# Substitutions in a minibinder against a TF-B3 domain-containing protein

The target was a TF-B3 domain-containing protein from Myrtoideae.

Target sequence: MEKRLTHSDLGHLSRLLIGQDLVKSHFLRWMSEETVRQVESGQGADVIVRDMDTSSEHRLVFVFWASSGSYVLKGGWIKEFVKRRGLATGDEVGIYWEPIASEFHFSLLHRAN

Starting minibinder: SMSRPGGRRIVAMFLSALQRMAAGPATEEALSDVIDEAENALEVMIARGASSRSIRRLRRIIAELKRLRERVRRAQ

Co-folded model of the target and the binder:
């Protein structure tokens, strides 16, 4: 899926917000049953997010927050992506699930500036 | 889209979480996770135009969670 980064995705919350419909349509049906349980329990699943532009791996947490009905990538989003890649509000990113490797793939698709 | 809890329900969820964290041994990591979720929920409540009362209550709960986290940090 593709997302244009919001101000909140770059802020102090240290999380990338992903819409519930996008997660259900693009990610959950391709994940193992155990991973889905971890994500939806509120405990979260440890995941690899591979940056396809830099050929690097980053460990984050993928979790469902019932209080807002939100799926998020957290646990290092600011340090490992925003700061490292110089991401800004309005930048467009690709986030894809690769089911064979059981990991997310990240790409910076378009810089707003 | 399935159930989006209203401001009163969100406040009740985090008040319950605060009570549990205060009553038992809580780790700094567990408190930080709850605080992260609560701050995101506050942002959602504000965006949805939740009542001033609910917003103030959740802000107070977050402040209490942060004070508890600080106490845990100092005990380490």
């Amino acid at each position: 899926m593709e997302k244009r980064l919001t101000h909140s995705d770059l802020g102090h919350l240290s999380r990338l917000l992903i819409g519930q419909d996008l997660v259900k349509s693009h990610f959950l049906r391709w994940m193992s049953e155990e991973t889905v349980r971890q994500v939806e329990s509120g405990q979260g699943a440890d995941v690899i997010v591979r940056d396809m532009d830099t050929s690097s791996e980053h460990r984050l947490v993928f979790v469902f927050w019932a209080s807002s009905g939100s799926y998020v990538l957290k646990g290092g989003w600011i340090k490992e992506f925003v700061k490292r890649r110089g991401l800004a509000t309005g930048d467009e990113v690709g986030i894809y699930w690769e089911p064979i490797a059981s990991e997310f793939h990240f790409s910076l698709l378009h810089r707003a500036n | 889209s399935m159930s989006r809890p209203g401001g009163r329900r969100i406040v009740a969820m985090f008040l319950s979480a605060l009570q549990r964290m205060a009553a038992g041994p809580a780790t700094e990591e567990a408190l930080s996770d709850v605080i992260d979720e609560a701050e995101n929920a506050l942002e959602v409540m504000i965006a949805r135009g939740a009542s001033s009362r609910s917003i103030r209550r959740l802000r107070r709960i977050i402040a209490e969670l942060k004070r508890l986290r600080e106490r845990v940090r100092r005990a380490q």

Every structure and binding effect described here was predicted by computation, not measured.

## 1. F14T

The first substitution, F14T, replaced a helix 1 phenylalanine that rested against target S67. When it entered the binder, predicted affinity fell, and the starting design remained the incumbent, or best so far. Threonine only grazed S67; binder P5 lost its packing there, while binder M13 met target A66. The short side chain probably could not fill the ring's place.

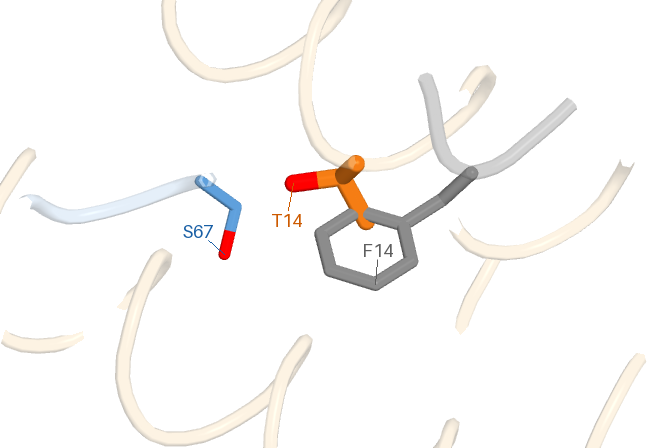
F14T beside target S67, with the old side chain gray, the new one orange and the target blue. The close-ups each come from a single predicted structure, whose polar contacts are dashed; the discussion ignores those that don't recur across predictions.

## 2. F14N, E39Q, E43Q

F14N removed the same ring, while E39Q and E43Q neutralized two helix 2 glutamates. E39 had lain against target L13; E43 had formed a hydrogen bond with target S8 and a salt bridge with target R15. With these changes made, the incumbent remained the better predicted binder. No reliable bound arrangement emerged, although losing the ring or the charge pair could have contributed.

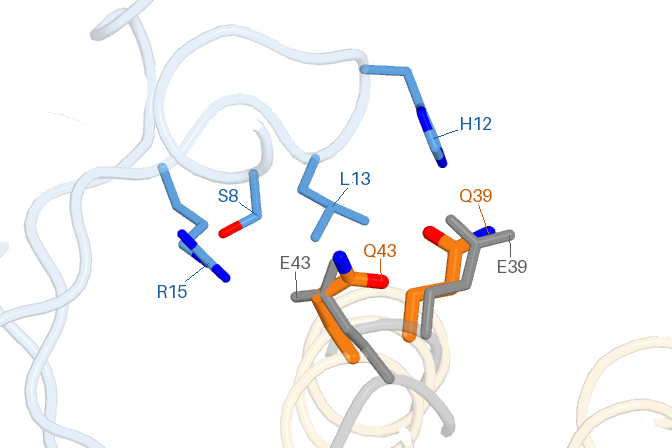
E43Q and E39Q with target S8, H12, L13 and R15.

## 3. D33T, A41M, R48K

D33T removed a salt bridge to target K74, while A41M and R48K altered residues that skimmed target S67 and S68, respectively. The computed effect was strongly unfavorable, and the design was dropped. Its position on the target was uncertain, leaving the lost bridge and crowding by methionine as possible causes.

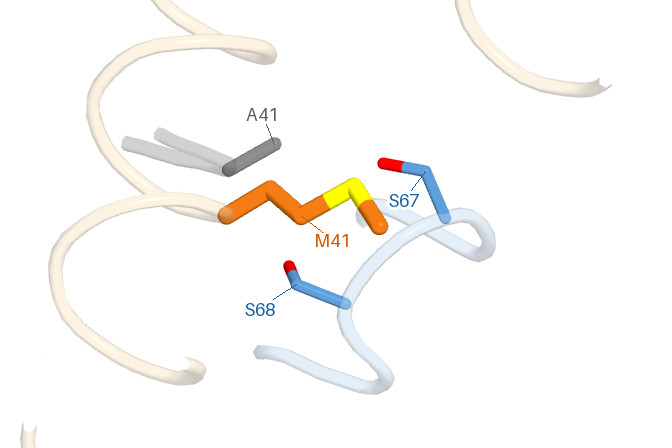
A41M near target S67 and S68.

## 4. A26P, V34A, E39Y

E39Y changed the residue lying against target L13; A26P and V34A affected positions without lasting target contact. When all three were introduced, predicted affinity held about level, and the incumbent stayed. Tyrosine still met L13, although binder P5 lost its packing with target S67. The leucine contact apparently needed nonpolar surface, which glutamate's stem also offers, more than charge.

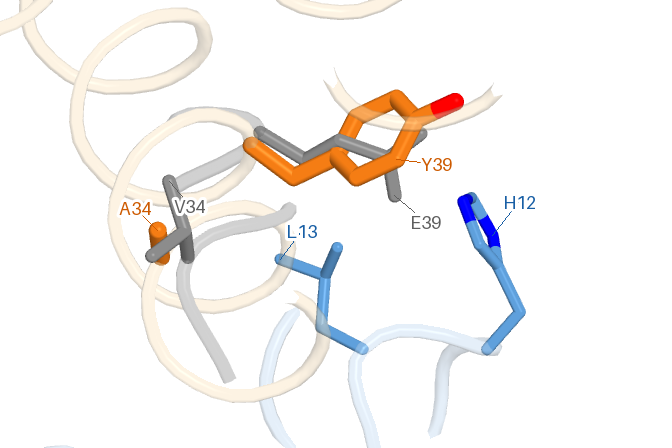
E39Y and V34A with target H12 and L13.

## 5. R4V, D36A, S51P

D36A trimmed a helix 2 aspartate lying against target W65. R4V and S51P changed loop residues with no persistent target partner. Once these went ahead, the incumbent was outperformed in predicted binding, and all three were carried forward.

Binder V4 now met target S68, and A36 only brushed target L13 and W65. Binder A41 gained packing against target S67 as binder E37 lost it. The new loop contact or the removal of charge beside an aromatic ring may have helped, but neither was tested alone.

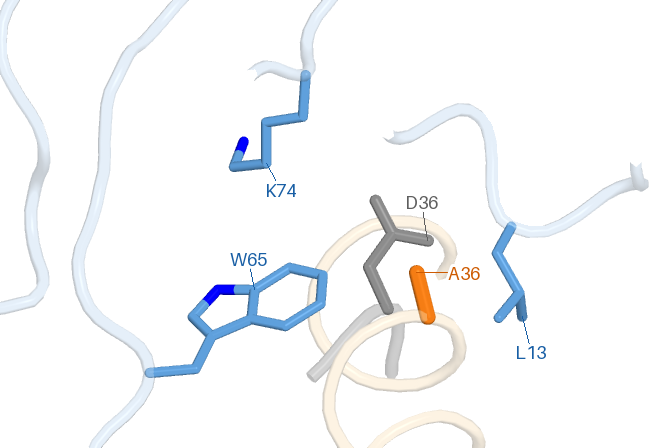
D36A among target L13, W65 and K74.

## 6. E37R, A41P, V44E

E37R replaced a glutamate that leaned on target W65 and hydrogen-bonded to target S67. A41P and V44E changed residues resting on target S67 and S68, respectively. The prediction was strongly unfavorable, and none was kept. No dependable complex was obtained. Proline may have distorted helix 2, and either charge change could have compounded the damage.

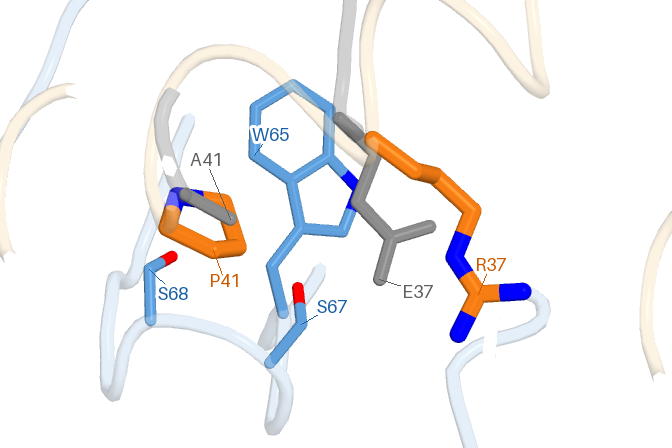
E37R and A41P, overlaid on the earlier design's pose, with target W65, S67 and S68.

## 7. E37W

E37W alone exchanged the glutamate touching target W65 and S67 for a bulky aromatic residue. With tryptophan in the binder, predicted affinity fell sharply, and the incumbent stood. The design could not be placed with confidence. Tryptophan probably fitted poorly, and it could not accept a hydrogen bond as the carboxylate could.

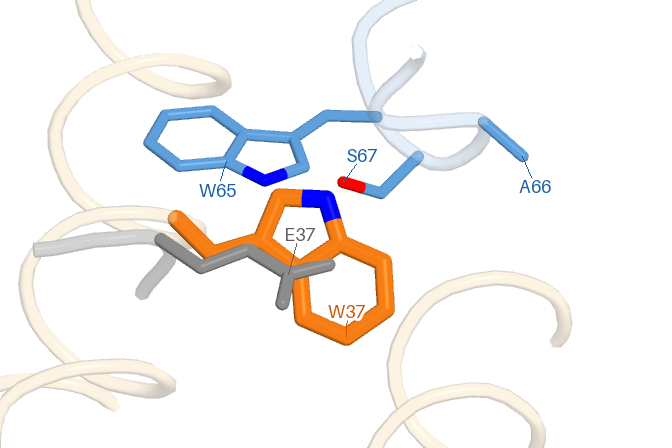
E37W beside target W65, A66 and S67.

## 8. A23G

A23G removed a methyl group from a helix 1 position with no sustained target contact. The resulting design roughly matched the incumbent in predicted binding and was not adopted. Contacts were unchanged. Glycine tends to destabilize helices, but any such cost seemed small here.

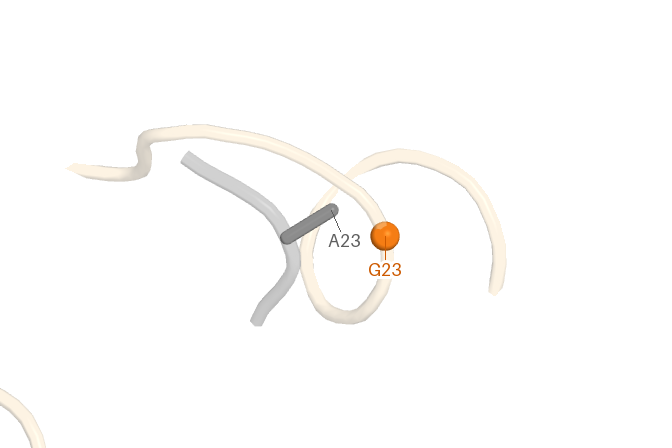
A23G, with no target residue close enough to draw.

## 9. S1N, E37K, A41V

E37K reversed the charge beside target W65 and S67, A41V enlarged another partner of S67, and S1N changed the binder's unengaged first residue. The computed effect was highly unfavorable, and the design was discarded. No trustworthy binding geometry emerged. Loss of the carboxylate plausibly mattered, although branched valine might also have crowded the target loop.

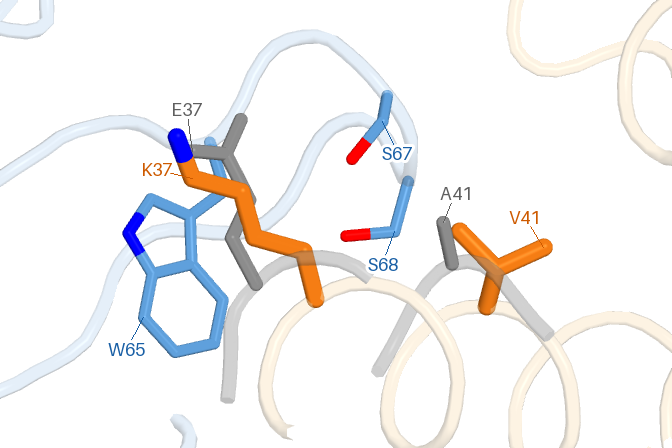
E37K and A41V with target W65, S67 and S68.

## 10. S1Q, E37Y, E43V

E37Y removed the glutamate at target W65 and S67, and E43V the one at target S8 and R15; S1Q changed the unengaged terminus. When these entered the binder, predicted affinity dropped steeply, and none was retained. The complex was too uncertain to interpret, but stripping polar anchors from two parts of helix 2 was a likely cause.

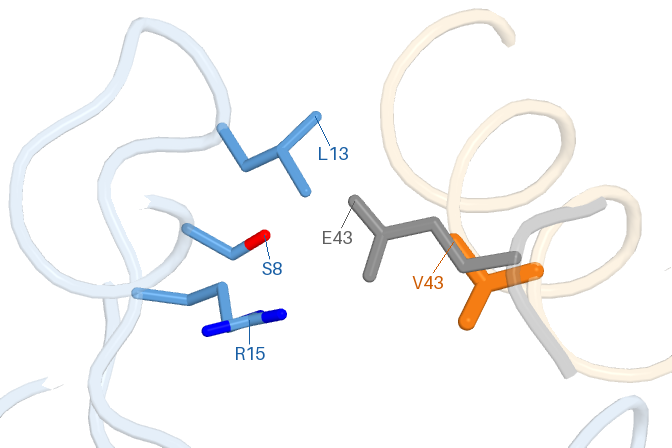
E43V, overlaid on the earlier design's pose, with target S8, L13 and R15.

## 11. N40T

N40T replaced a helix 2 asparagine that hydrogen-bonded to target R15, S68 and S70 and lay against target W65. With this change, the incumbent was surpassed in predicted binding, and N40T was carried forward.

Threonine kept the R15 bond and the W65 contact but gave up both serine bonds, so the contacts alone did not explain the gain. Its methyl group may have suited the aromatic neighbor, and the lost bonds may scarcely have repaid the cost of displacing water.

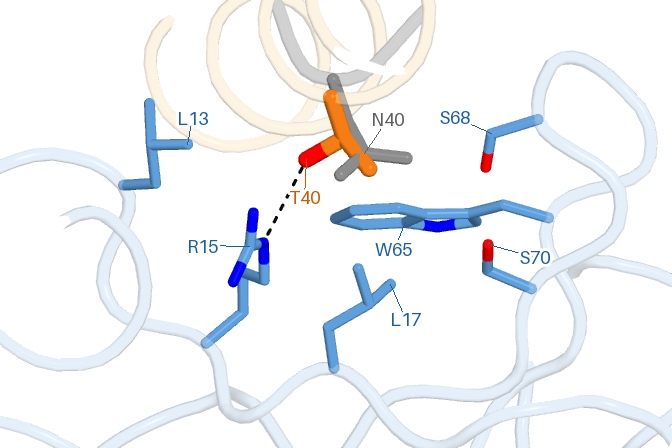
N40T amid target L13, R15, L17, W65, S68 and S70.

## 12. F14L

F14L exchanged the ring resting on target S67 for a smaller hydrophobic group. The predicted effect was unfavorable, so phenylalanine stayed. Leucine still reached S67, and binder M13 and E37 gained packing against target A66 and S67, respectively, but binder V4 lost its contact with target S68. Together with F14T, this suggested that the ring's size or shape mattered beyond hydrophobicity.

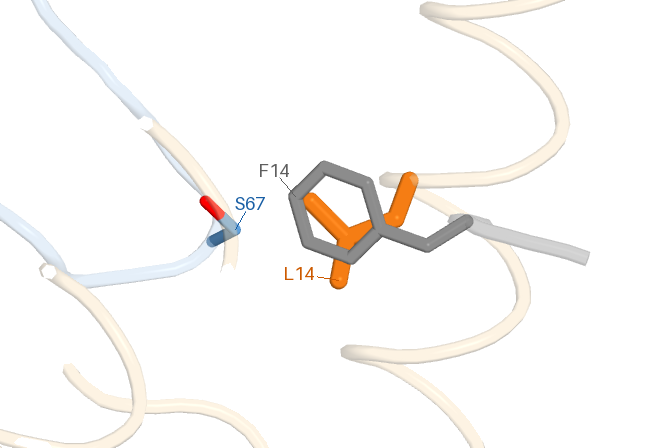
F14L next to target S67.

## 13. V4A, F14V, E39D

V4A, F14V and E39D shortened side chains touching target S68, S67 and L13, respectively. When they were introduced, modelled affinity fell greatly, and the incumbent remained. Binder A4 had no stable contact and V14 only grazed S67, while D39 retained L13 and binder M13 gained target A66. Reduced packing around the target's serine loop probably contributed.

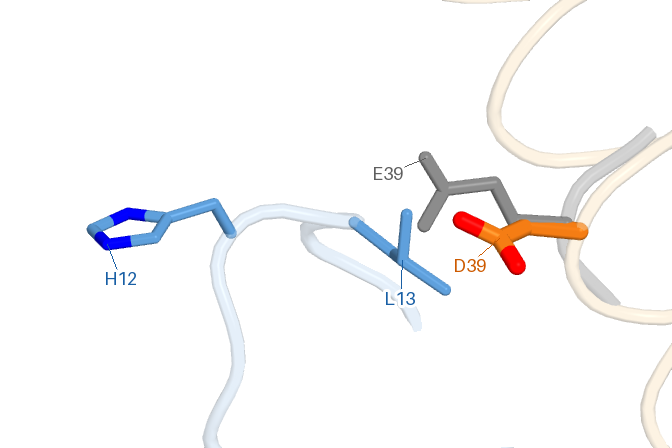
E39D beside target H12 and L13.

## 14. P5T, E37P, E43F

P5T altered a loop residue that skimmed target A66. E37P removed the glutamate at target W65 and S67, and E43F the one at target S8 and R15. After these changes, the incumbent remained by far the better predicted binder. No convincing bound position was found. The lost carboxylates and a helix-disrupting proline were plausible causes that could not be separated.

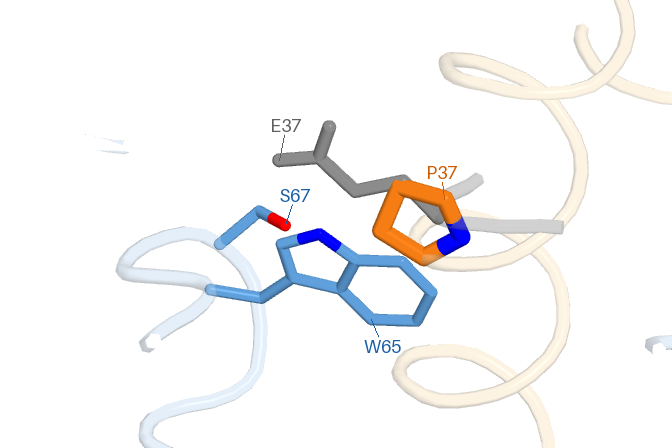
E37P, overlaid on the earlier design's pose, with target W65 and S67.

## 15. P5A, I10Y, E43R

P5A and I10Y changed residues in marginal contact with target A66 and S67, respectively, while E43R reversed the charge facing target S8 and R15. The computed result was strongly unfavorable, and the design was set aside. Its placement was unreliable. Repulsion between the two arginines was a reasonable explanation, although the added tyrosine bulk could also have interfered.

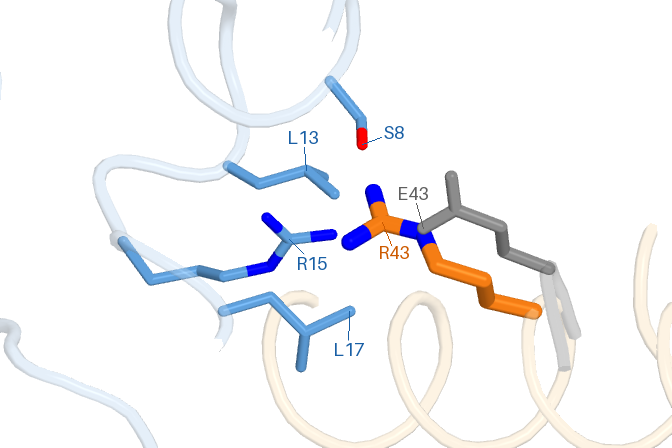
E43R, overlaid on the earlier design's pose, with target S8, L13, R15 and L17.

## 16. L15R, V44A, A63S

V44A shortened the helix 2 residue against target S68. L15R in helix 1 and A63S in helix 3 changed positions lacking regular target contact. When the three entered the binder, predicted affinity rose, and this design became the incumbent.

Alanine still met S68, and the other two positions remained unengaged. A smaller side chain may have seated the helix more comfortably, but the contacts gave no clear explanation, and no substitution could be credited individually.

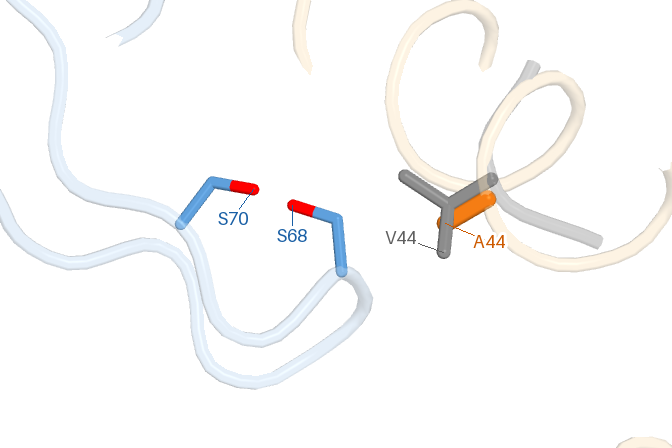
V44A near target S68 and S70.

## 17. M13L, F14N, E39D

M13L and F14N replaced both helix 1 residues resting on target S67, and E39D shortened a partner of target L13. With these in place, the design fell far short of the incumbent in predicted binding and was dropped. Binder positions 13 and 14 both disengaged, and binder V4 lost its packing with target S68, although D39 kept its contact. Helix 1 had probably stopped supporting the target loop.

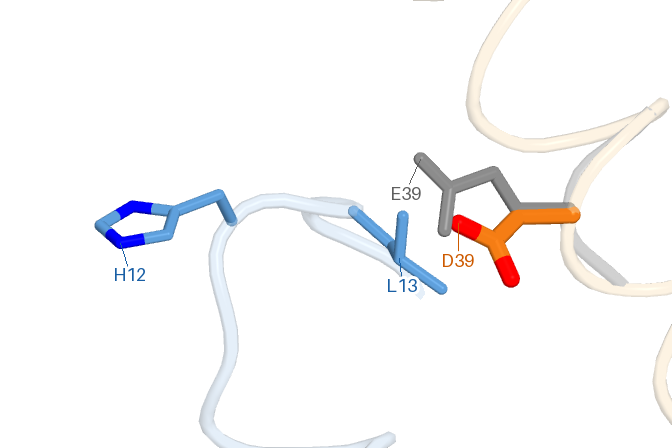
E39D with target H12 and L13.

## 18. M2R, E37D, A44I

E37D shortened the glutamate at target W65 and S67, A44I enlarged the residue against target S68, and M2R replaced one that brushed target Q20 and K24. The prediction was highly unfavorable, and the incumbent stood.

Binder D37 kept W65 but hydrogen-bonded to S68, including its backbone, instead of S67. Binder I44 only skimmed target S68 and S70, and R2 had no lasting partner. Binder T40 shifted from W65 to target L17 and S68, binder A36 gained W65, and binder V4 and A41 lost their packing. The shorter acid or the bulkier isoleucine may have pushed the interface out of register.

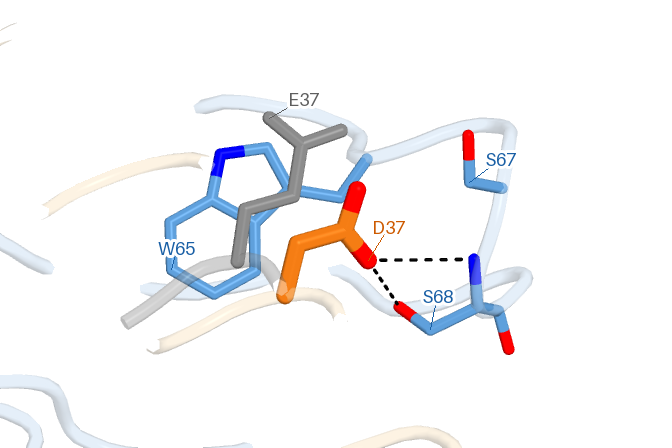
E37D beside target W65, S67 and S68.

## 19. V4A, I10V, A36M

V4A trimmed the loop residue against target S68, I10V shortened one that grazed target S67, and A36M lengthened one that by then rested on target L13. When they were introduced, predicted affinity declined, and none was kept.

Binder M36 reached target L13, R15, W65 and K74, and binder P5 regained S67. Binder A4 only brushed target S68 and G69, and V10 stayed marginal. Weaker packing at position 4 or crowding by methionine may have outweighed the added contacts.

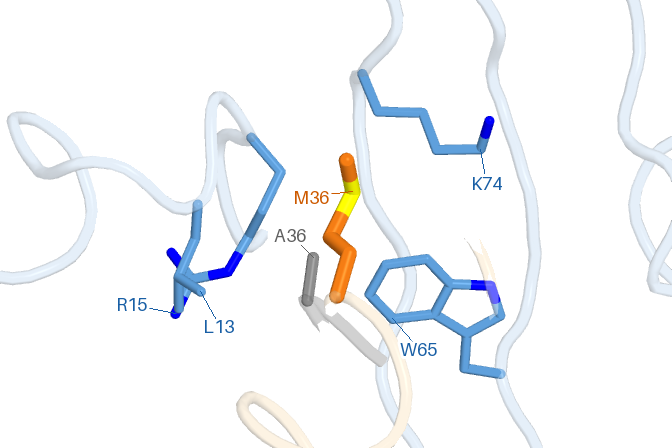
A36M among target L13, R15, W65 and K74.

## The resulting binder and the target's preferences

Design 16 was the best overall, with far better predicted binding than the start and a confidently modelled interface. It carried R4V, L15R, D36A, N40T, V44A, S51P and A63S.

Final sequence: SMSVPGGRRIVAMFRSALQRMAAGPATEEALSDVIAEAETALEAMIARGAPSRSIRRLRRIISELKRLRERVRRAQ

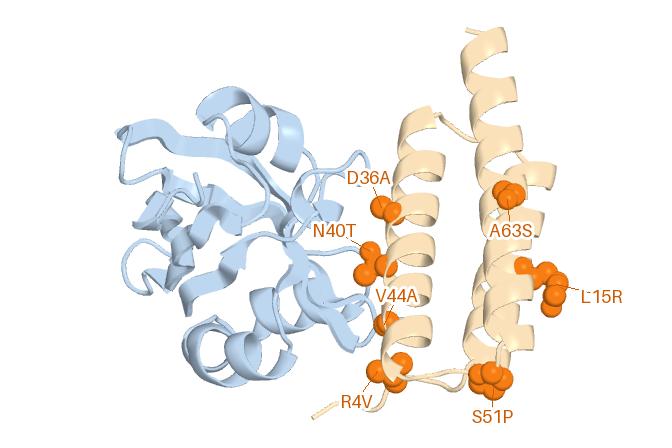
The final complex, with the target pale blue, the binder pale orange and side chains that differ from the start as orange spheres.

The predictions favored an interface carried by helix 2, with glutamate at 37 against target W65 and S67, and threonine at 40 against target R15 and W65. N40T was the only gain traced to a single substitution. Every design replacing E37 fared far worse, even with aspartate, though only tryptophan was tested alone. Binder D33 and E43 paired with target K74 and R15; designs lacking either acid did worse, always alongside other changes.

Around the target's S67 and S68, the predictions favored nonpolar packing from binder F14, for which neither threonine nor leucine sufficed, and less certainly from M13 and V4. The best design had small alanines at 36, 41 and 44, although their individual effects were never isolated. Position 39, against target L13, appeared to accept glutamate or tyrosine.

The predictions argued against shrinking F14 and, mostly from combined substitutions, against removing or reversing the anchoring acids, placing proline in helix 2, or adding bulk where its alanines met the target.